# Designing a minibinder against HoxW

The target is the HoxW protein from Betaproteobacteria: MRPLTSKPVLLLALGNESRGDDALGPLLARRLHAWLTSTGRDSAVEIIEEFQLQIEHTLDLKGRDLVLFVDAGEGTRPPFDFFAARAGATVGYTTHAVAPEALLGLYARVHAAAPPPAFILCLAGEGFELGEPLSATAATHLEAGFTFCQRLFDSPSLPSWQASCNEPIHVGRTPIA

The starting minibinder is: MSKELEYFIAALAFLVRNGLGLSEEELREELRELLRDYFDDEEFDDFFEEFMRRYRRVKRRFR

This is the structural model for those sequences.
């Protein structure tokens, strides 16, 4: 039994649902939570919604087997990107907002240990104005992201999540390697 | 770059590594000593109250 957390998989959804397509993260998290519950998977997965990450979220990461950050981005290739998050430089960010990669770097400073394996699902959004509803385009990206997450959470494991990063999600733009 | 970020990191690291068995009052006094060069007592008490508010919000998820 772990003293600070009981669930091996963490989903941290980021966004302000009052700001147009910045609602993508919270909306995906709520749909996934309903699906996890209805299919009996919710005991292994904790879902947290936040407007933005703060230093103390390093506590939420402790003892996890897998972490997924869900975010929205204007420059993100539609419908979404999925990739491993690497601990990044902790220099230069503010007291109020930390990127997922920076949070992983701060984890080591707080816990004196390597952070858990973490991944970013970034859904493509178009407009982020206060008071705007979710765009029709973002709604289609939300559907694609949700279907993808059903695959990730059907049998979550580090190898399966790594394999999902290594294959082109958008087959029409196959990288030349 | 805010020095408050660095003090918060130091406080959180201390709590996680050394402070989990301490009462809140014991933690307050240990952190006061740890950060004595950066705060007078009133400034420290303000910092500590905000630190504890943020810590408790997250801690409640681990019951």
């Amino acid at each position: 039994m772990r003293p600070l957390t009981s669930k091996p998989v963490l989903l941290l959804a980021l966004g302000n649902e009052s700001r147009g397509d910045d609602a993508l993260g919270p909306l995906l998290a709520r749909r996934l939570h309903a699906w996890l519950t209805s299919t009996g998977r919710d005991s292994a997965v904790e879902i947290i919604e936040e407007f933005q990450l703060q230093i103390e979220h390093t506590l939420d990461l402790k003892g996890r087997d897998l972490v997924l950050f869900v975010d929205a981005g204007e420059g993100t290739r539609p419908p979404f990107d999925f990739f491993a998050a690497r601990a990044g430089a902790t220099v230069g960010y503010t007291t109020h907002a930390v990127a997922p990669e920076a949070l992983l770097g701060l984890y080591a400073r707080v816990h004196a240990a390597a952070p858990p394996p973490a991944f970013i699902l970034c859904l493509a959004g178009e407009g982020f104005e206060l008071g705007e509803p979710l765009s029709a385009t973002a709604a289609t990206h939300l559907e694609a992201g949700f279907t993808f997450c059903q695959r990730l959470f059907d049998s979550p494991s580090l190898p399966s999540w790594q394999a999902s990063c290594n294959e082109p999600i958008h087959v029409g733009r196959t990288p030349i390697a | 770059m805010s020095k408050e970020l660095e003090y918060f990191i130091a406080a959180l690291a201390f709590l996680v590594r050394n402070g989990l068995g301490l009462s809140e009052e014991e933690l307050r006094e240990e952190l006061r000593e740890l950060l004595r060069d950066y705060f007078d007592d009133e400034e420290f008490d303000d910092f500590f109250e905000e630190f504890m508010r943020r810590y408790r919000r997250v801690k409640r998820r681990f019951r």

Every structure and binding outcome described here is a computational prediction rather than a measurement.

## The binder's ends and the target backbone at R109

Does the variant with M1->E and R61->N bind the target less well than the starting design, our first reference? Yes, it is predicted to bind less well. The binder's R61, on helix 3, lies against target I48 and forms salt bridges with target E50 and D60. The shorter, neutral asparagine only grazes target L4, while E1 gives up methionine's faint contact with target Y93. The lost charge pairs are a plausible cause, though the two replacements are not tested separately.

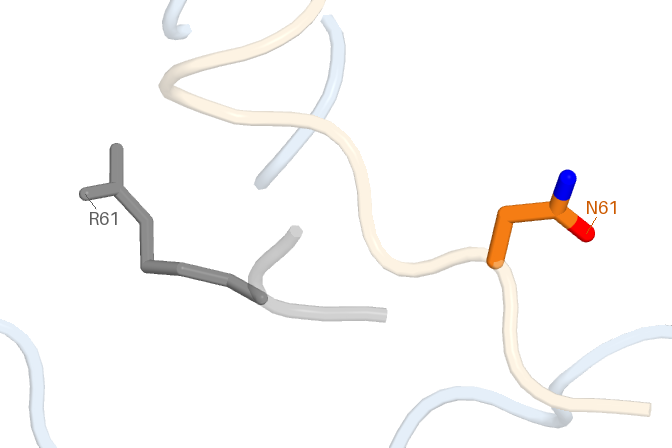
R61->N with the old binder laid onto the new pose, old side chain gray and new orange; target residues, blue in the close-ups, are too distant to appear here. In every panel, a dashed line is a polar contact in that particular model; only those that persist from model to model count as bonds in the text.

Relative to the reference, is the R17->V variant a tighter or a looser binder? Much looser, by prediction. From helix 1, the binder's R17 hydrogen bonds to the backbone of target R109 and V110. Valine's side chain cannot donate such bonds, which may explain why the variant cannot be placed reliably on the target.

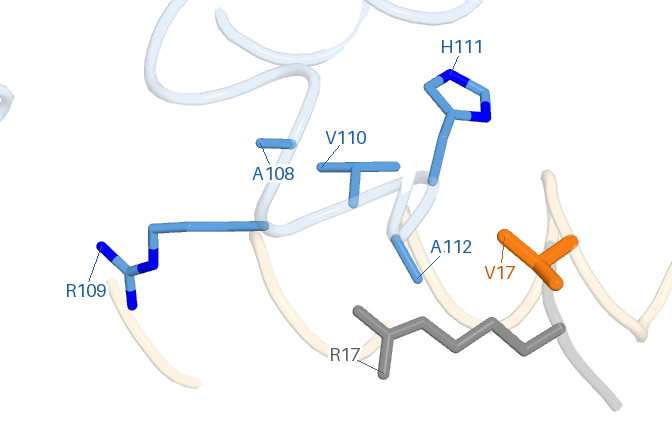
R17->V, with the variant laid onto the earlier design's pose, beside target R109, V110 and H111.

How would binding shift if the binder took on A13->R and R63->Q? It is predicted to strengthen, and this variant becomes the reference. On helix 1, A13 rests against target V110, whereas R13 hydrogen bonds to the backbone of target R109, a bond that binder R17 now gives up. Binder position 63 has no stable contact in either form. Position 13 may be a better perch for reaching that backbone, but its effect is not isolated.

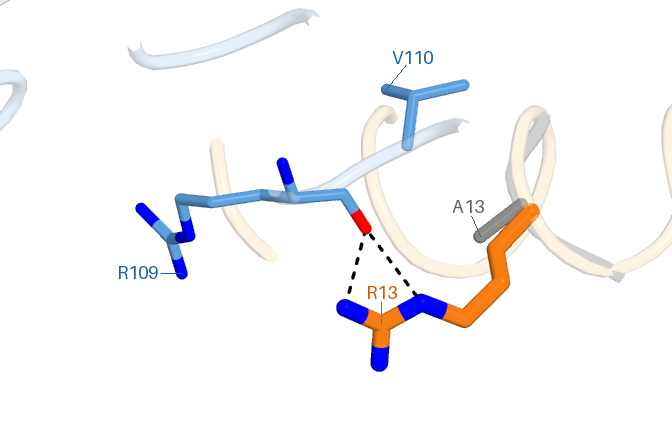
A13->R beside target R109 and V110.

## The helix 1 face and the acidic patch

Do E6->Q and V16->F cost us anything in binding? Yes, a great deal of predicted binding is lost. Both sit on helix 1. Neutral Q6 loses the salt bridge to target R109, while F16 keeps valine's contact with target H111 and adds target K62. Binder I9 also shifts from target L106 to V110. The bulky ring may unsettle the helix just as a charge pair disappears.

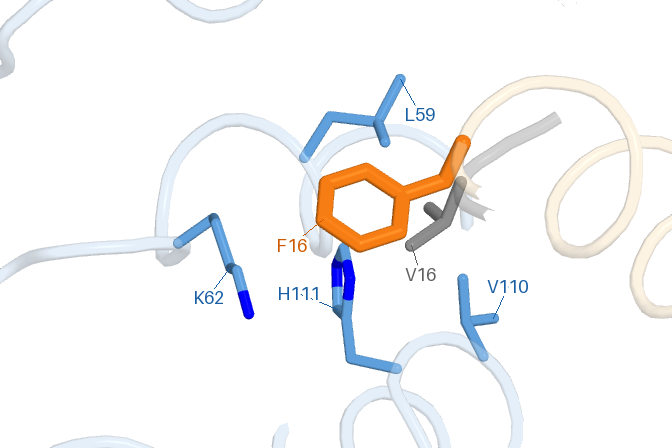
V16->F among target L59, K62, V110 and H111.

At a best estimate, do L5->I and R61->H strengthen, weaken or preserve binding? They weaken it, by the computed estimate. On helix 1, I5 keeps target T95 but trades target L106 for Y93 and T94. The binder's H61 still meets target I48, yet its salt bridges to target E50 and D60 become hydrogen bonds. Histidine is mostly uncharged, so it probably suits this acidic pair less well than arginine, though either replacement could be responsible.

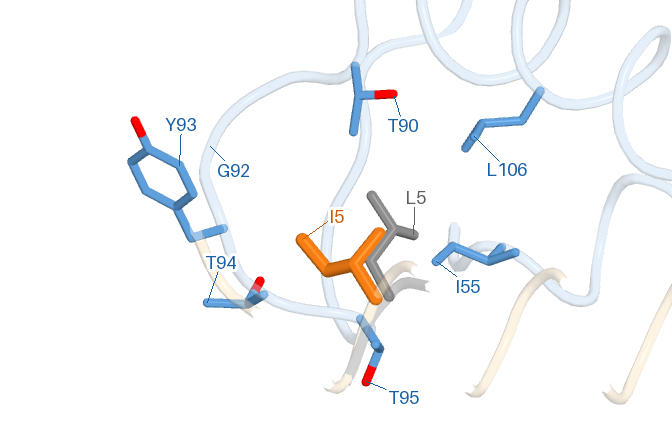
L5->I with target I55, Y93, T94, T95 and L106.

Do I9->M and R61->Q hurt or help binding? They are predicted to hurt badly. In the reference, I9 on helix 1 nestles against target I55, L106 and R109, and binder R61 pairs with the acidic patch. Methionine is more flexible than isoleucine and glutamine has no charge, so both helices may lose their grip. The variant's placement is too uncertain to tell which matters more.

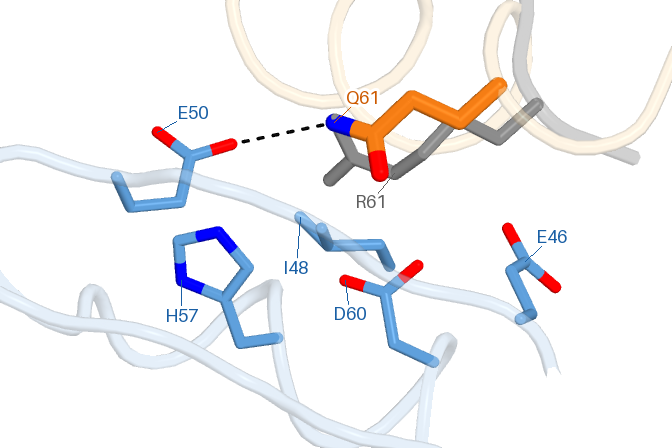
R61->Q near target I48, E50 and D60.

Does the variant with E6->H and L20->I bind less well than the reference? Yes, less well, according to the prediction. The binder's H6 merely brushes target R109, where glutamate makes a salt bridge. Binder position 20, in a loop, has no lasting target contact before or after. The missing charge pair is the visible change, although an effect on the loop's shape cannot be excluded.

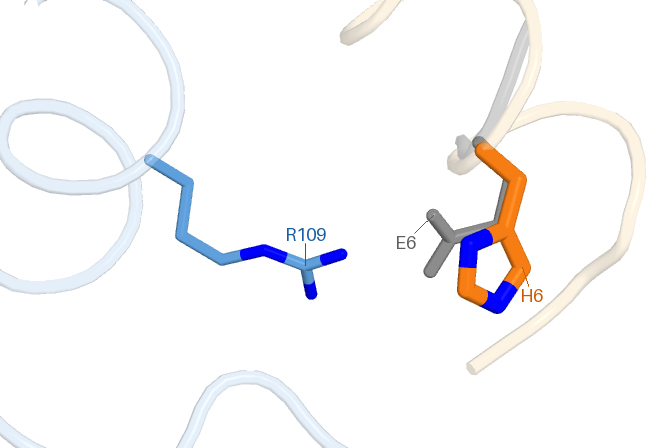
E6->H beside target R109.

## The hydrophobic surface around target I55, L59 and V110

Is the variant with F8->A and L12->I a tighter or a looser binder than the reference? It is computed to be far looser. On helix 1, F8 covers target I55 and T95, and L12 spans target I55, L59 and V110. Alanine removes the ring, while isoleucine branches closer to the backbone than leucine. No dependable arrangement of the complex emerges, perhaps because the pair no longer fits this hydrophobic surface.

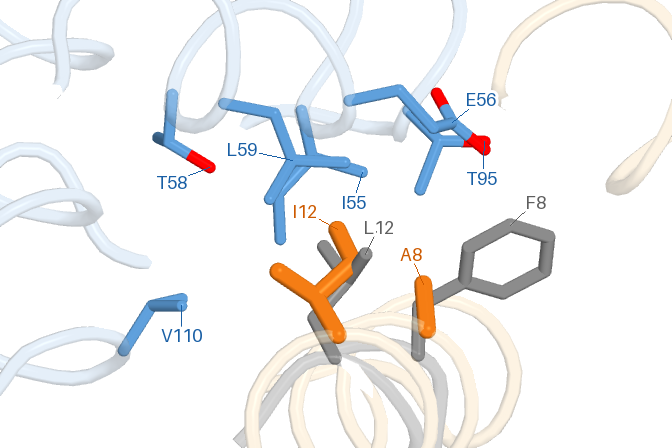
F8->A and L12->I facing target I55, L59, T95 and V110.

How would binding shift with V16->Q and Q63->T? It is expected to weaken. The binder's Q16 lies against target H111, as valine does, and binder L12 gains a contact with target E56. Position 63, at the binder's tail, still makes no lasting contact. These contacts do not explain the loss, though a polar amide may suit this spot less well than a small hydrophobic group.

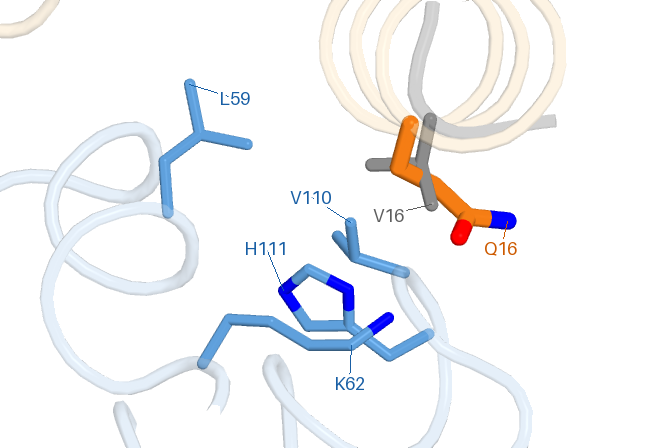
V16->Q among target L59, K62, V110 and H111.

Do E6->Q and L12->H cost us any binding? Yes, predicted binding falls. The binder's Q6 again lacks the salt bridge to target R109. Its H12 keeps target V110 but leaves target I55 and L59 for E56. A polar ring probably covers those hydrophobic side chains less well than leucine, but its share of the loss is unknown.

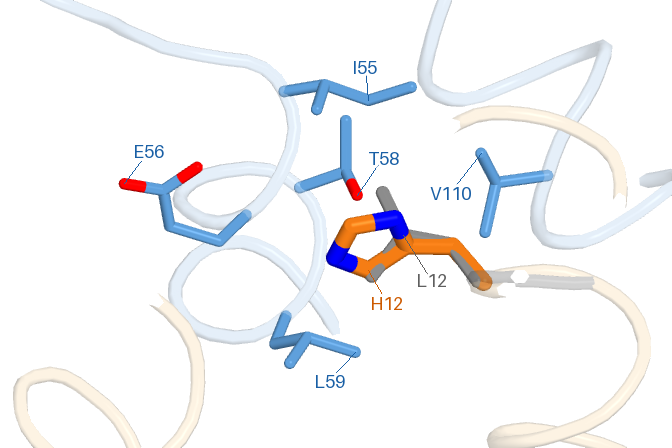
L12->H with target I55, E56, L59 and V110.

## The end of helix 3 and the middle of helix 1

What is the best estimate for R61->F with F62->L: is binding strengthened, weakened or preserved? Greatly weakened, as modelled. The binder's F61 only skims target E46, E50 and D60, without arginine's salt bridges or its contact with target I48. Next door, L62 exchanges packing against target L59 for glancing contacts, and binder L5 loses target L106. An uncharged ring seems a poor partner for acidic side chains, although both replacements may contribute.

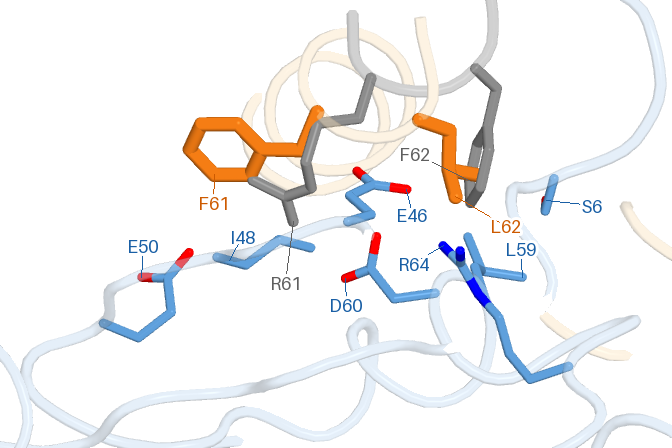
R61->F and F62->L near target I48, E50, L59 and D60.

Do F8->V and I9->Y help binding or hurt it? They hurt it severely in the prediction, and the binder's position on the target becomes uncertain. In the reference, both residues touch target I55, with F8 also reaching target T95 and I9 reaching target L106 and R109. Valine may leave a gap while tyrosine crowds the neighbouring site.

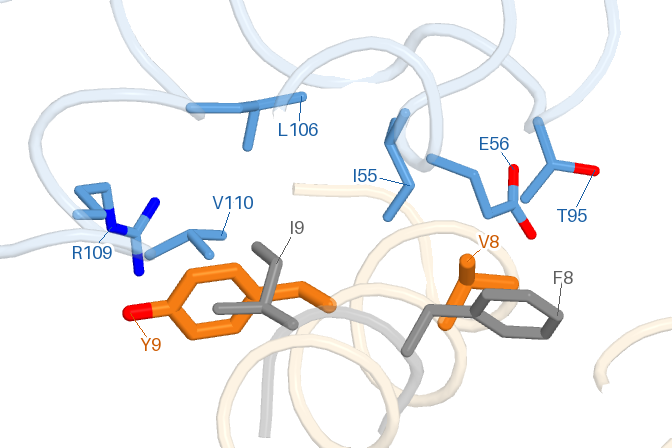
F8->V and I9->Y with target I55, T95, L106 and R109.

Does the variant with L31->F and F62->M bind less well than the reference? No, it is predicted to bind better, and it becomes the reference. Binder position 31, on helix 2, has no stable target contact in either form. M62 gives up phenylalanine's contact with target L59 and just grazes target L4. Elsewhere, binder V16 regains target V110, while binder L5 loses target L106 and binder R54 loses target T95. The contacts offer no clear explanation; a change in how the binder's own helices pack is one possibility.

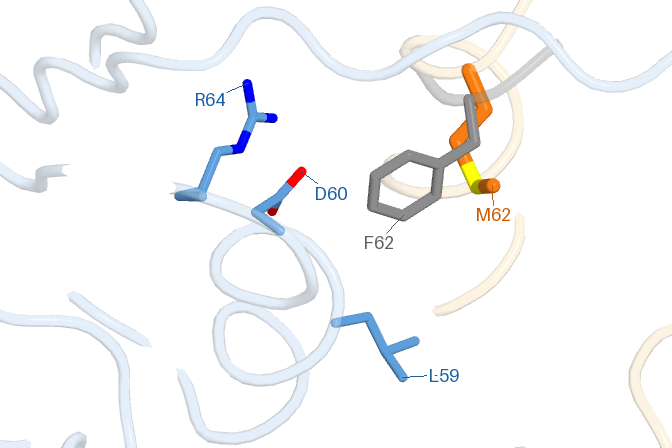
F62->M near target L59, D60 and R64.

Relative to this reference, is the variant with R61->N and M62->F tighter or looser? Much looser, by computation. The binder's N61 hydrogen bonds to target D60, in place of arginine's salt bridges to target E50 and D60 and its packing against I48. The restored F62 brushes target P3 instead of L4. Every variant that replaces R61 fares worse, which suggests that its charge and reach matter, although it is never replaced alone.

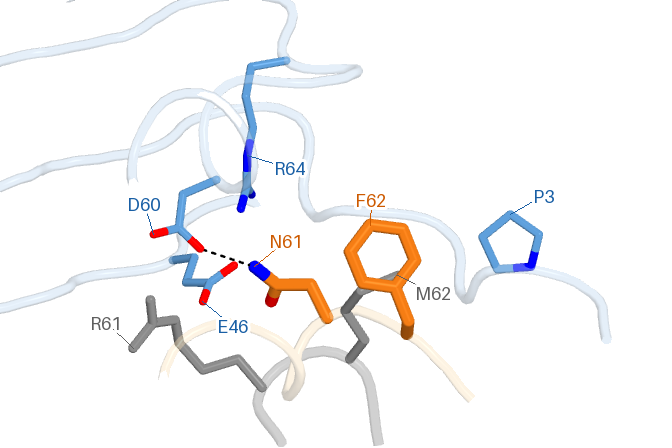
R61->N and M62->F, with the old binder laid onto the new pose, near target P3, E46, D60 and R64.

How would binding shift if the binder took on I9->M and R57->N? It is predicted to weaken sharply. The binder's M9 keeps isoleucine's partners and adds target V110, but N57, on helix 3, loses arginine's salt bridge to target E50. Binder E6 and R13 also lose their bonds to target R109. The extra hydrophobic contact apparently cannot make up for these polar losses.

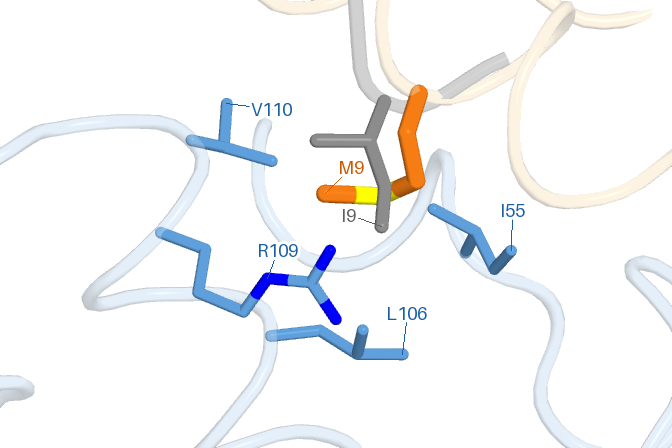
I9->M among target I55, L106, R109 and V110.

Does F8->W cost us anything in binding? No, it gains predicted binding and becomes the reference. The binder's W8 rests on target I55 and T95, just as phenylalanine does. Binder E4 gains a hydrogen bond to target T95, while binder M1, E6 and I9 lose their contacts with target V91, R109 and I55, respectively. As the only replacement, tryptophan earns the credit, probably because its broader ring covers the same surface more fully.

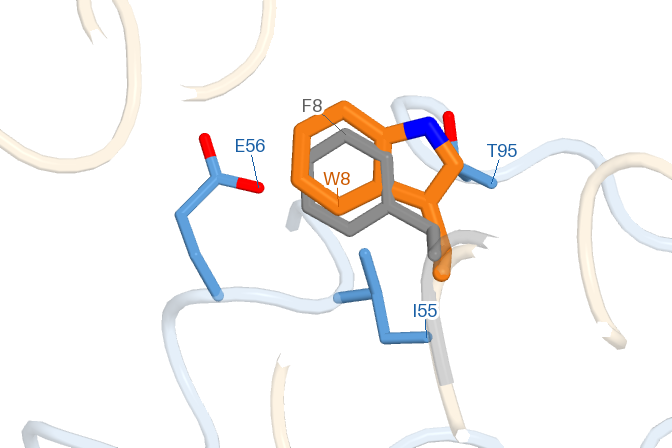
F8->W with target I55, E56 and T95.

## The whole interface

The best design carries F8->W, A13->R, L31->F, F62->M and R63->Q, and is predicted to bind far better than the starting design, with a confidently modelled interface. Its sequence is: MSKELEYWIAALRFLVRNGLGLSEEELREEFRELLRDYFDDEEFDDFFEEFMRRYRRVKRRMQ

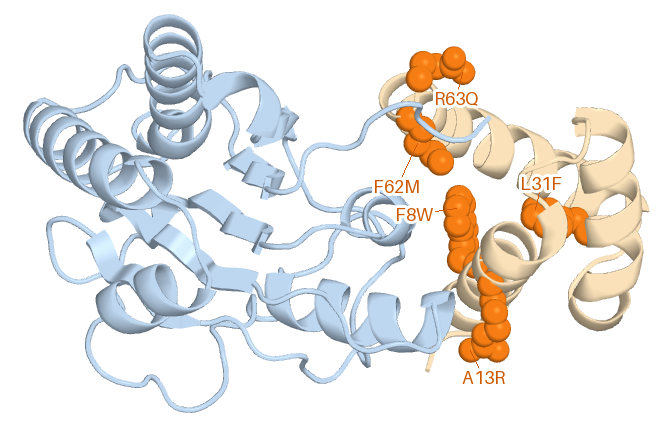
The whole final complex, with the target pale blue, the binder pale orange and the side chains that differ from the start as orange spheres.

On the binder's helix 1, the predictions favor a hydrophobic face: L5 against target T95, a large aromatic at position 8 over target I55 and T95, I9 against target L106 and R109, L12 across target I55, L59 and V110, and a compact V16 beside target V110 and H111. At its edges, binder R13 bonds to the backbone of target R109, and binder E4 to target T95.

On helix 3, they favor long, positively charged side chains: R54 for target E56, R57 for target E50, and R61 for target E50 and D60. Binder Y55 and V58 cover target L59, though neither they nor R54 are varied.

The predictions argue against shrinking binder position 8, reshaping position 9, putting polar groups at 12 or 16 or a bulky ring at 16, and removing the charge at 57 or 61, although these cautions all come from paired replacements. R17->V alone is very costly in the starting design. Variants that replace binder E6 also fare worse, so glutamate is the favored choice there, even though the best design does without its salt bridge.